A minibinder against an alanyl-tRNA synthetase family protein

The starting design is a helical minibinder of 66 residues, set against the first helix, several strands and nearby loops of a protein containing an alanyl-transfer RNA synthetase family domain. All structures and binding changes described here are computed, with no laboratory measurement behind them.

Target sequence: MSKLLVRIEEIARGLSPTNKIYLADSYVRKCKSRILKVMREKGSNYYIVPDSSIFHPVGGGQPSDQGWIRGRNFEAEVRKALESNDVIVLYCKLIKGEVEEDAEQELDWERRHLIMRLHTAGHIIDRAVADLTGGAETIGAFHGPPRAHVDYKTKIEEDLLPEIERRANKLVEGREVIVREIAPEDLEKVIYGAPNLDRLPKAERYRIVEIKGVNAMPCTGTHVRNTSEVGMISITGIERIEGGTRIYYGVRP

Starting design: MLSDEEIEELIENPDFTVILAFNGFKPGDVKNMTDEDIVFVLKEAMDFFGDEEDEKSLEKVLKALK

The predicted pose of the binder on its target:
Amino acid sequence: MSKLLVRIEEIARGLSPTNKIYLADSYVRKCKSRILKVMREKGSNYYIVPDSSIFHPVGGGQPSDQGWIRGRNFEAEVRKALESNDVIVLYCKLIKGEVEEDAEQELDWERRHLIMRLHTAGHIIDRAVADLTGGAETIGAFHGPPRAHVDYKTKIEEDLLPEIERRANKLVEGREVIVREIAPEDLEKVIYGAPNLDRLPKAERYRIVEIKGVNAMPCTGTHVRNTSEVGMISITGIERIEGGTRIYYGVRP
Amino acid sequence: MLSDEEIEELIENPDFTVILAFNGFKPGDVKNMTDEDIVFVLKEAMDFFGDEEDEKSLEKVLKALK
């Protein structure tokens, strides 16, 4: 059993859910917050629990955001954002001072924007795979550094990779990316284009990310507002995995 | 390159496998990961955990990669 996961659950126990700013607006790069809990782990390493967070935790098909959290007389580097029962726990390295009750969060924006580009690119790749193979059901996905990839249940041959890349790049264009919440009974009416429903947990509401003209699917990740920000998609590798095929990918200007 | 025994020791450590997952990898991926990626995950795992036994185990594997 992981000591880290047990520790995170213990720290989060009894706290109210974090206000997840990144779900409402992925472009908010700084926010003020109140610190609810501070626990020293070892040396300069701390767990810090804020009332609201711009940091997306690891999960939902993407890596953790990184950045900084600062008060009047302290500064800490946010190394990893983690989640337990809707509470976001920031794993931090204290650079100076002592953690204070009032703090400002700041994203490493270059990292966040890359993750947003990769996540939106991943949804576009899903559509290209579906168009070419008749199915884009996934085993999993990881839309960010160090090595972005999507794991498909479909067997995909290496000689199809250039066509997947060509089709994905044709789909990029300059398309609006829209986020909305819907009730579960409306799900089948709204989704299209290669939705990934098999791993969807039951919920009272679903957050839907639509890339106009490409697909609409449940997603809790961060995305660009327009696919013109994605850039050029590269399919960088392929690997056989248990149950299917892993496709590695990246983006560039 | 890690031996099969070294890989087995890593993937049996539940804290290492959590950090692996945080970086998009599964235990079965370790044999195909680059040395650079393994070193990155090892250093991150050592940085997270305050347990001396875990640190010593991970540090042993890190030294083997050098």

The binder's second helix lays Phe22 against target Leu4, Val58, Lys80 and Leu82, and the following loop reaches target Arg147 and His149. From the fourth helix, Glu44 and Asp47 pair with target Lys80 and Arg79, while Phe48 rests on target Leu4, Lys80 and Tyr91. Each design is compared with the reference, meaning the best design so far, and all replacements are in the binder.

With Phe25Tyr/Phe48Leu/Asp51Glu, the binder is predicted to bind about as well as before. Tyr25 only grazes target Arg147, where phenylalanine packed. Leu48 stays on target Lys80 and Tyr91 but leaves Leu4, and the longer Glu51 moves its salt bridge from target Lys3 to Lys42. An aromatic ring seems dispensable at position 48. The starting design remains the reference.

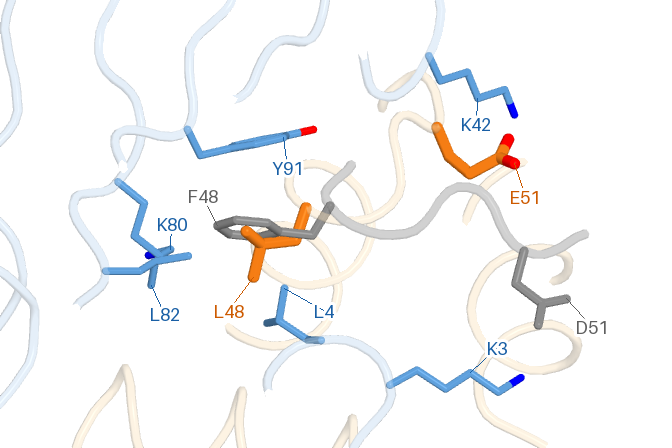
Phe48Leu and Asp51Glu near target Lys3, Leu4, Lys42, Lys80 and Tyr91, with old side chains gray, new ones orange and target residues blue. These views use one predicted model apiece and draw its polar contacts as dashes; some don't hold up in repeat predictions, and the text doesn't count them.

In a word, the prediction for Phe22Leu/Asp29Glu/Asp51Glu is worse. Leu22 keeps target Val58 and Leu82 but falls short of Leu4 and Lys80. Glu29 still pairs with target Arg246, whereas Glu51 gives up the bridge to target Lys3. Poorer coverage of the hydrophobic patch is a plausible cause, though the acid replacements may contribute.

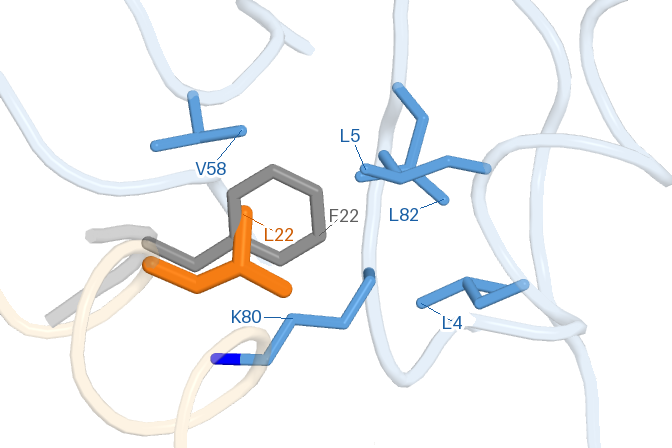
Phe22Leu among target Leu4, Val58, Lys80 and Leu82.

Predicted binding under Asn23Gly/Phe49Tyr is severely impaired. Asn23 rested on target Pro146, which glycine only brushes, and Tyr49 finds no lasting partner where Phe49 met target Leu4. Besides removing packing, glycine may loosen the end of the binder's second helix.

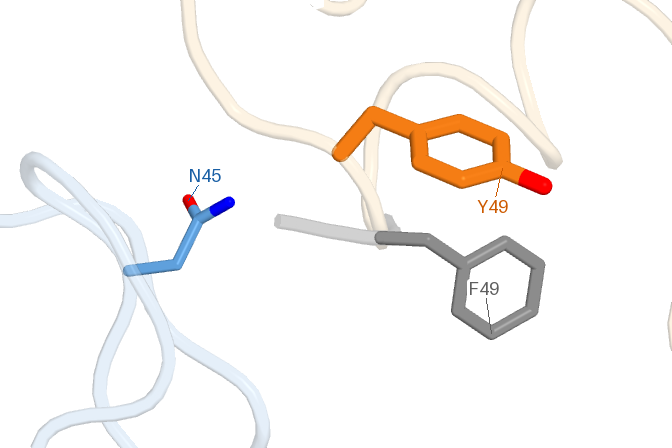
Phe49Tyr near target Asn45, with the old binder laid onto the new pose.

Against the target, the Thr17Val/Asp47Glu/Gly50Ile form is predicted to perform better than the reference. Glu47 keeps the salt bridge to target Arg79 but drops the backbone hydrogen bond to target Tyr91. Neither Val17 nor Ile50 holds a steady contact, although binder Asp15 now nestles against target Ser2 and Lys3. The contacts do not clearly explain the gain. All three replacements are carried forward in the new reference.

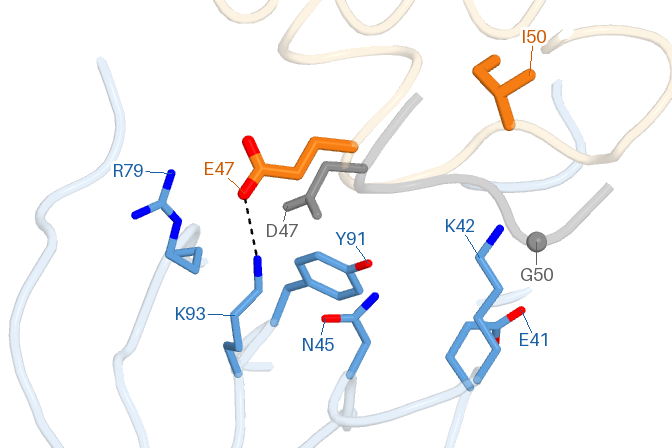
Asp47Glu and Gly50Ile with target Glu41, Lys42, Arg79 and Tyr91.

Binding after Phe48Tyr/Phe49Met is essentially unchanged, as modelled. In the reference, Phe48 lies on target Arg79 and Tyr91; tyrosine lies on target Lys80 and Tyr91. Met49 abandons the packing against target Leu4 and Tyr91, while binder Ile50 gains target Glu41 and binder Asp54 pairs with target Lys3. These shifts may offset one another, and the replacements are not kept.

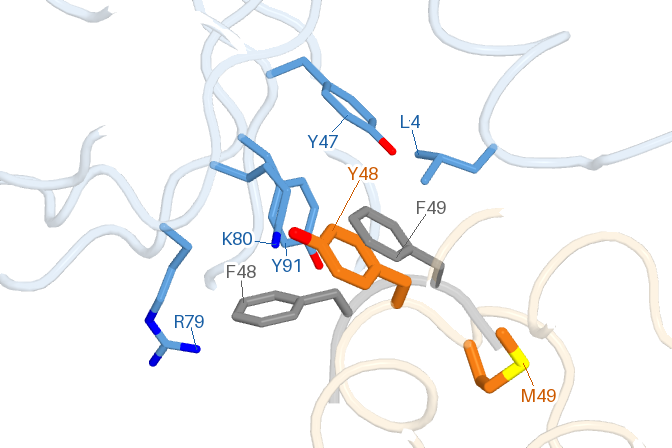
Phe48Tyr and Phe49Met beside target Leu4, Arg79, Lys80 and Tyr91.

As for Asn23Ile/Glu44Gln/Phe48Trp, the binder ends up with far worse predicted binding. Ile23 largely loses target Pro146, and neutral Gln44 reduces the salt bridge with target Lys80 to a hydrogen bond. Trp48 spreads over target Leu4, Lys80, Leu82 and Tyr91, but binder Phe22 loses its contact with that lysine. Both the missing charge and crowding by the large ring could matter.

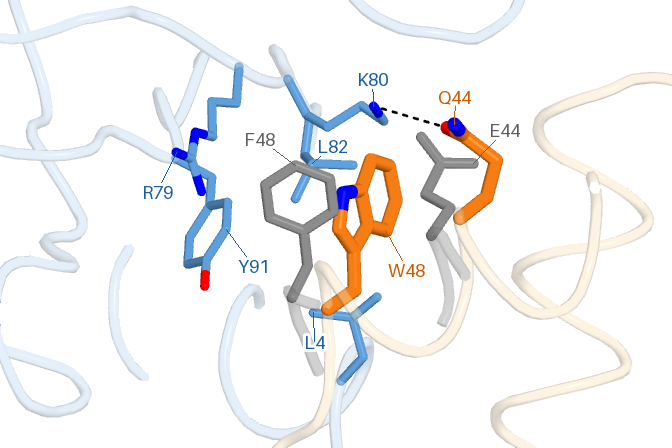
Phe48Trp and Glu44Gln around target Leu4, Lys80, Leu82 and Tyr91.

Summed up in a word, the computed effect of Phe25Tyr/Glu47Asp/Phe49Gln is neutral. The ring at position 25 moves from target Arg147 to Pro146, and Asp47 exchanges the bridge to target Arg79 for a backbone hydrogen bond to target Tyr91. Gln49 merely skims target Lys42, again suggesting that the packing of Phe49 is expendable. The reference stands.

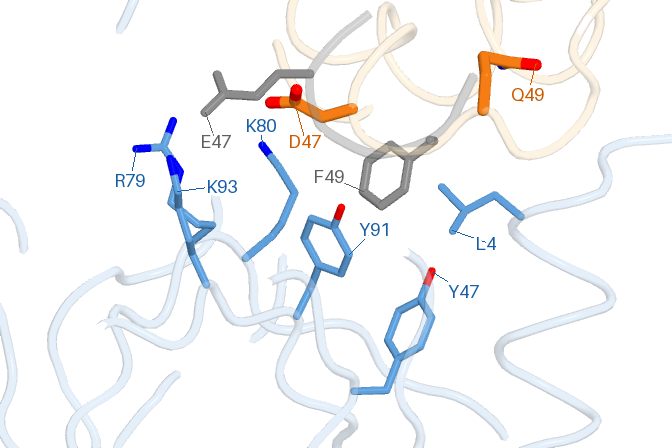
Glu47Asp and Phe49Gln near target Leu4, Arg79 and Tyr91.

Under Asp37Glu/Glu44Leu/Glu47Leu, modelled binding is greatly impaired. The salt bridges from these positions to target Arg147, Lys80 and Arg79, respectively, all disappear. Leucine cannot answer a positive charge, and Glu37, though still acidic, hardly meets its arginine. This basic surface appears to need well-placed carboxylates, but no single loss can be blamed.

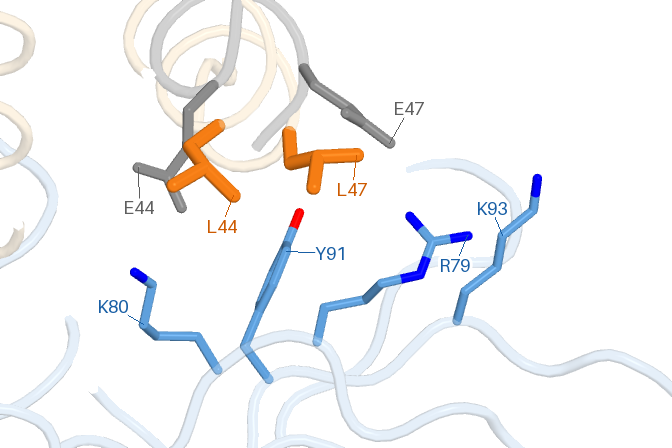
Glu47Leu and Glu44Leu facing target Arg79, Lys80 and Tyr91.

The Phe22Tyr/Lys26Ser/Glu47Asp form is expected to perform on a par with the reference. Tyr22 retains target Leu4, Val58 and Leu82 while losing Lys80, so a ring of similar size seems acceptable. Asp47 keeps the bridge to target Arg79, and position 26 has no stable contact before or after. Nothing is carried forward.

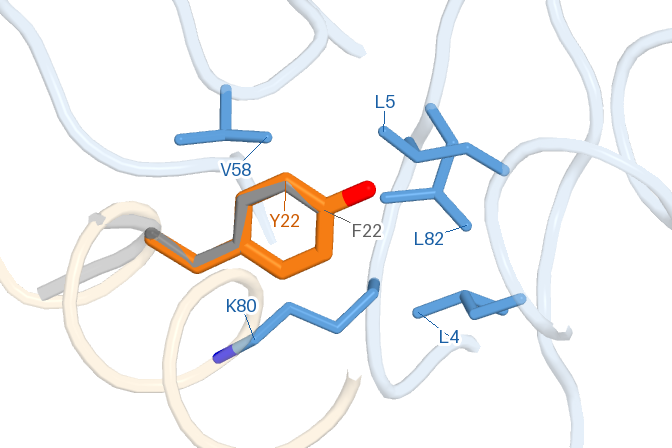
Phe22Tyr among target Leu4, Val58, Lys80 and Leu82.

Binding after Ile19Met/Gly24Tyr is sharply reduced in the prediction. Previously, Ile19 just grazed target Leu4 and the Gly24 backbone hydrogen-bonded to target His149. The variant cannot be placed reliably, so its contacts are unknown. Glycine permits tight turns and close backbone approaches, which a tyrosine here may prevent.

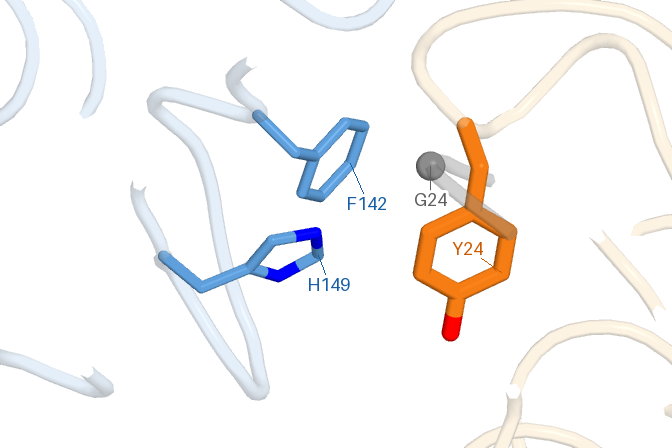
Gly24Tyr beside target Phe142 and His149.

With Phe48Leu/Phe49Ser, the binder is predicted to bind better. Leu48 settles on target Leu4, Lys80 and Tyr91, taking over surface that Phe49 covered, while Ser49 makes no lasting contact. Further along, binder Ile50 meets target Glu41, and binder Asp54 and Glu55 bridge to target Lys3 and Lys42. Removing both rings may let this stretch sit closer, though neither replacement is tested alone. Both are kept in the new reference.

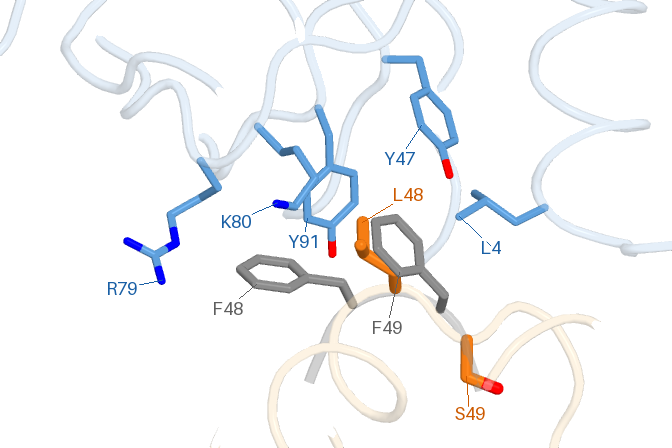
Phe48Leu and Phe49Ser with target Leu4, Arg79, Lys80 and Tyr91.

The one-word prediction for Lys26Glu/Ile50Trp is worse. Ile50 now lies against target Lys3, Arg7 and Glu41, and tryptophan, despite its size, loses the arginine. Glu26 gives up only a glancing contact with target Ile139. The compact isoleucine may fit better, although the charge reversal could also count.

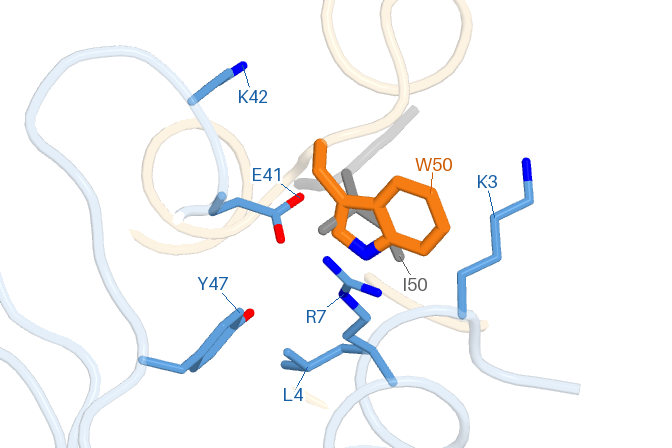
Ile50Trp near target Lys3, Arg7 and Glu41.

Computed binding under Asp29Glu/Leu48Trp is heavily impaired. Glu29 preserves the bridge to target Arg246. Trp48 adds target Leu82 to the contacts leucine made, but binder Glu47 stops packing against target Tyr91. The contacts alone hardly explain so large a drop. Tryptophan may be too bulky here, yet each replacement has already appeared in a poorer design.

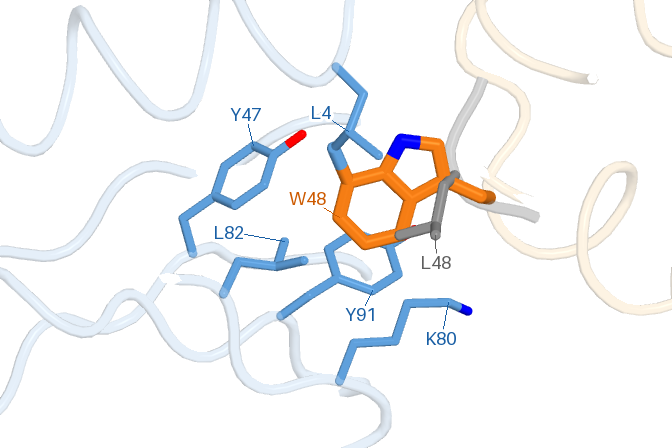
Leu48Trp among target Leu4, Lys80, Leu82 and Tyr91.

Against the target, the Val18Tyr/Phe22Trp form is modelled as performing worse than the reference. Tyr18 extends from target Leu5 to Ser2 and Leu4, and Trp22 also picks up target Leu4. Elsewhere, binder Phe40 leaves target Pro146, binder Ile50 leaves target Glu41, and binder Glu47 loses its hydrogen bond to target Tyr91. Extra bulk on the second helix may lever other parts of the interface away.

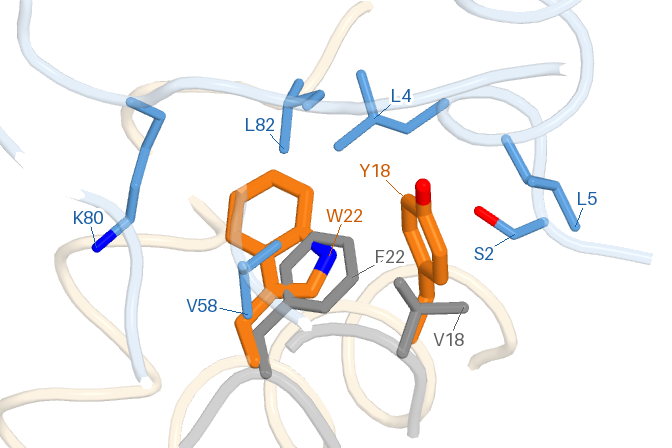
Phe22Trp and Val18Tyr against target Ser2, Leu4, Leu5, Val58 and Leu82.

After Glu44Ala/Leu48Thr, predicted binding is much reduced. Ala44 offers target Lys80 only a backbone hydrogen bond in place of packing and a salt bridge. The smaller, more polar Thr48 keeps target Tyr91 but loses Leu4 and Lys80, and binder Glu47 separates from target Arg79. Both replacements strip contact from the same lysine, which probably unseats the fourth helix.

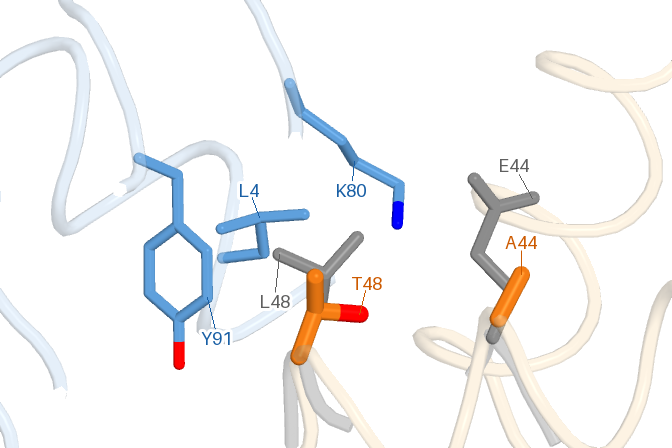
Leu48Thr and Glu44Ala beside target Leu4, Lys80 and Tyr91.

As for Asp29Gly/Glu44Gly/Glu47Lys, the binder is expected to bind far worse. The acids that paired with target Arg246, Lys80 and Arg79 are gone, and no dependable bound arrangement emerges. Lost attraction, a lysine facing positive charge and helices weakened by glycine are all plausible causes.

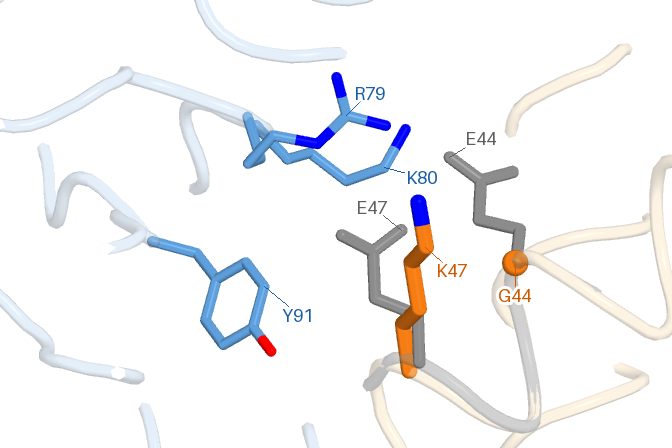
Glu47Lys and Glu44Gly near target Arg79, Lys80 and Tyr91, with the variant laid onto the earlier design's pose.

Put briefly, the prediction for Asn23Leu/Gly24Tyr is far worse. The original residues met target Pro146 and His149, while the variant has no trustworthy placement from which to read contacts. This is the same result as with the earlier Gly24Tyr design, which points toward a need for glycine, although another replacement accompanies it each time.

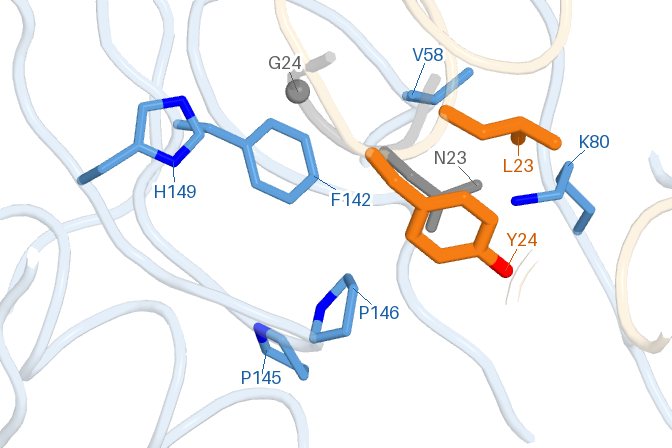
Gly24Tyr and Asn23Leu near target Phe142, Pro146 and His149, with the variant laid onto the earlier design's pose.

Binding under Phe25Ile/Asp37Met is predicted to be impaired. Phe25 and Asp37 both lay against target Arg147, the aspartate also forming a salt bridge. Ile25 has no steady partner, Met37 shifts to target Pro146, and binder Gly24 loses its hydrogen bond to target His149. Arginine's flat, charged end suits rings and acids, so removing both likely loosens this edge.

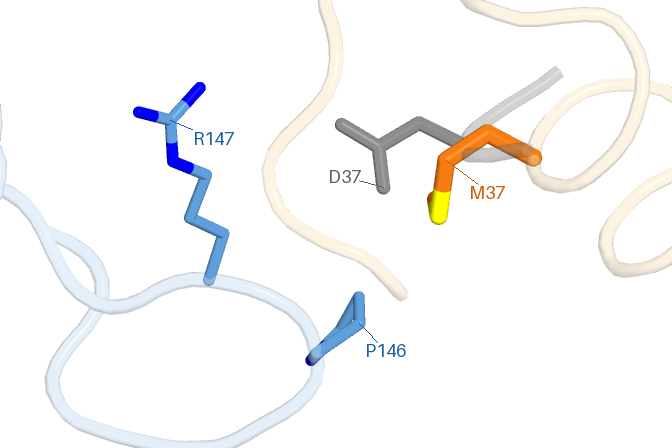
Asp37Met beside target Pro146 and Arg147.

The best design overall carries Thr17Val/Asp47Glu/Phe48Leu/Phe49Ser/Gly50Ile. Its predicted binding is far better than that of the starting design, and its interface is modelled with confidence.

Final design: MLSDEEIEELIENPDFVVILAFNGFKPGDVKNMTDEDIVFVLKEAMELSIDEEDEKSLEKVLKALK

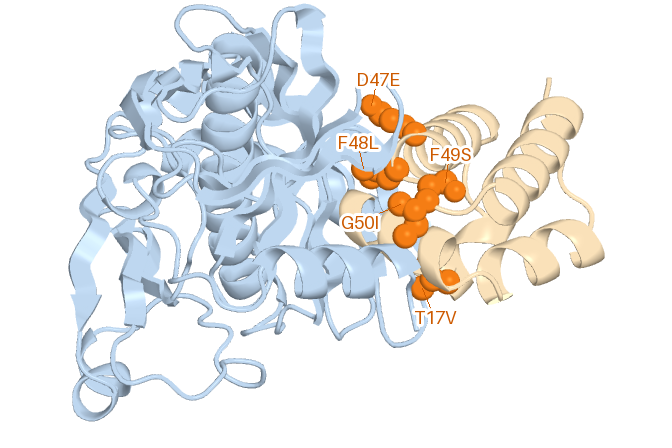
The whole final complex, with the target pale blue, the binder pale orange and side chains that differ from the start as orange spheres.

The predictions favor a binder with moderately sized hydrophobic side chains at the centre and acids around them. Binder position 22 suits phenylalanine or tyrosine over target Val58 and Leu82. Position 48 does best as leucine against target Leu4, Lys80 and Tyr91 when paired with serine at 49, and isoleucine at 50 covers target Lys3, Arg7 and Glu41. Binder Glu44 and an acid at 47 face target Lys80 and Arg79, while binder Asp29 and Asp37 engage target Arg246 and Arg147, and acids at 51, 54 and 55 meet target Lys3 and Lys42. Binder Asp15 hydrogen-bonds to the start of the target chain, though it is never varied.

Along target Pro146, Arg147 and His149, the predictions favor keeping binder Asn23, Gly24 and an aromatic ring at 25. Because replacements always come in groups, individual preferences remain inferences. The patterns to avoid are removing the charge at 44, putting a bulky side chain at 24, and introducing tryptophan at 22, 48 or 50, where a larger side chain accompanies weaker predicted binding even when it touches more of the target.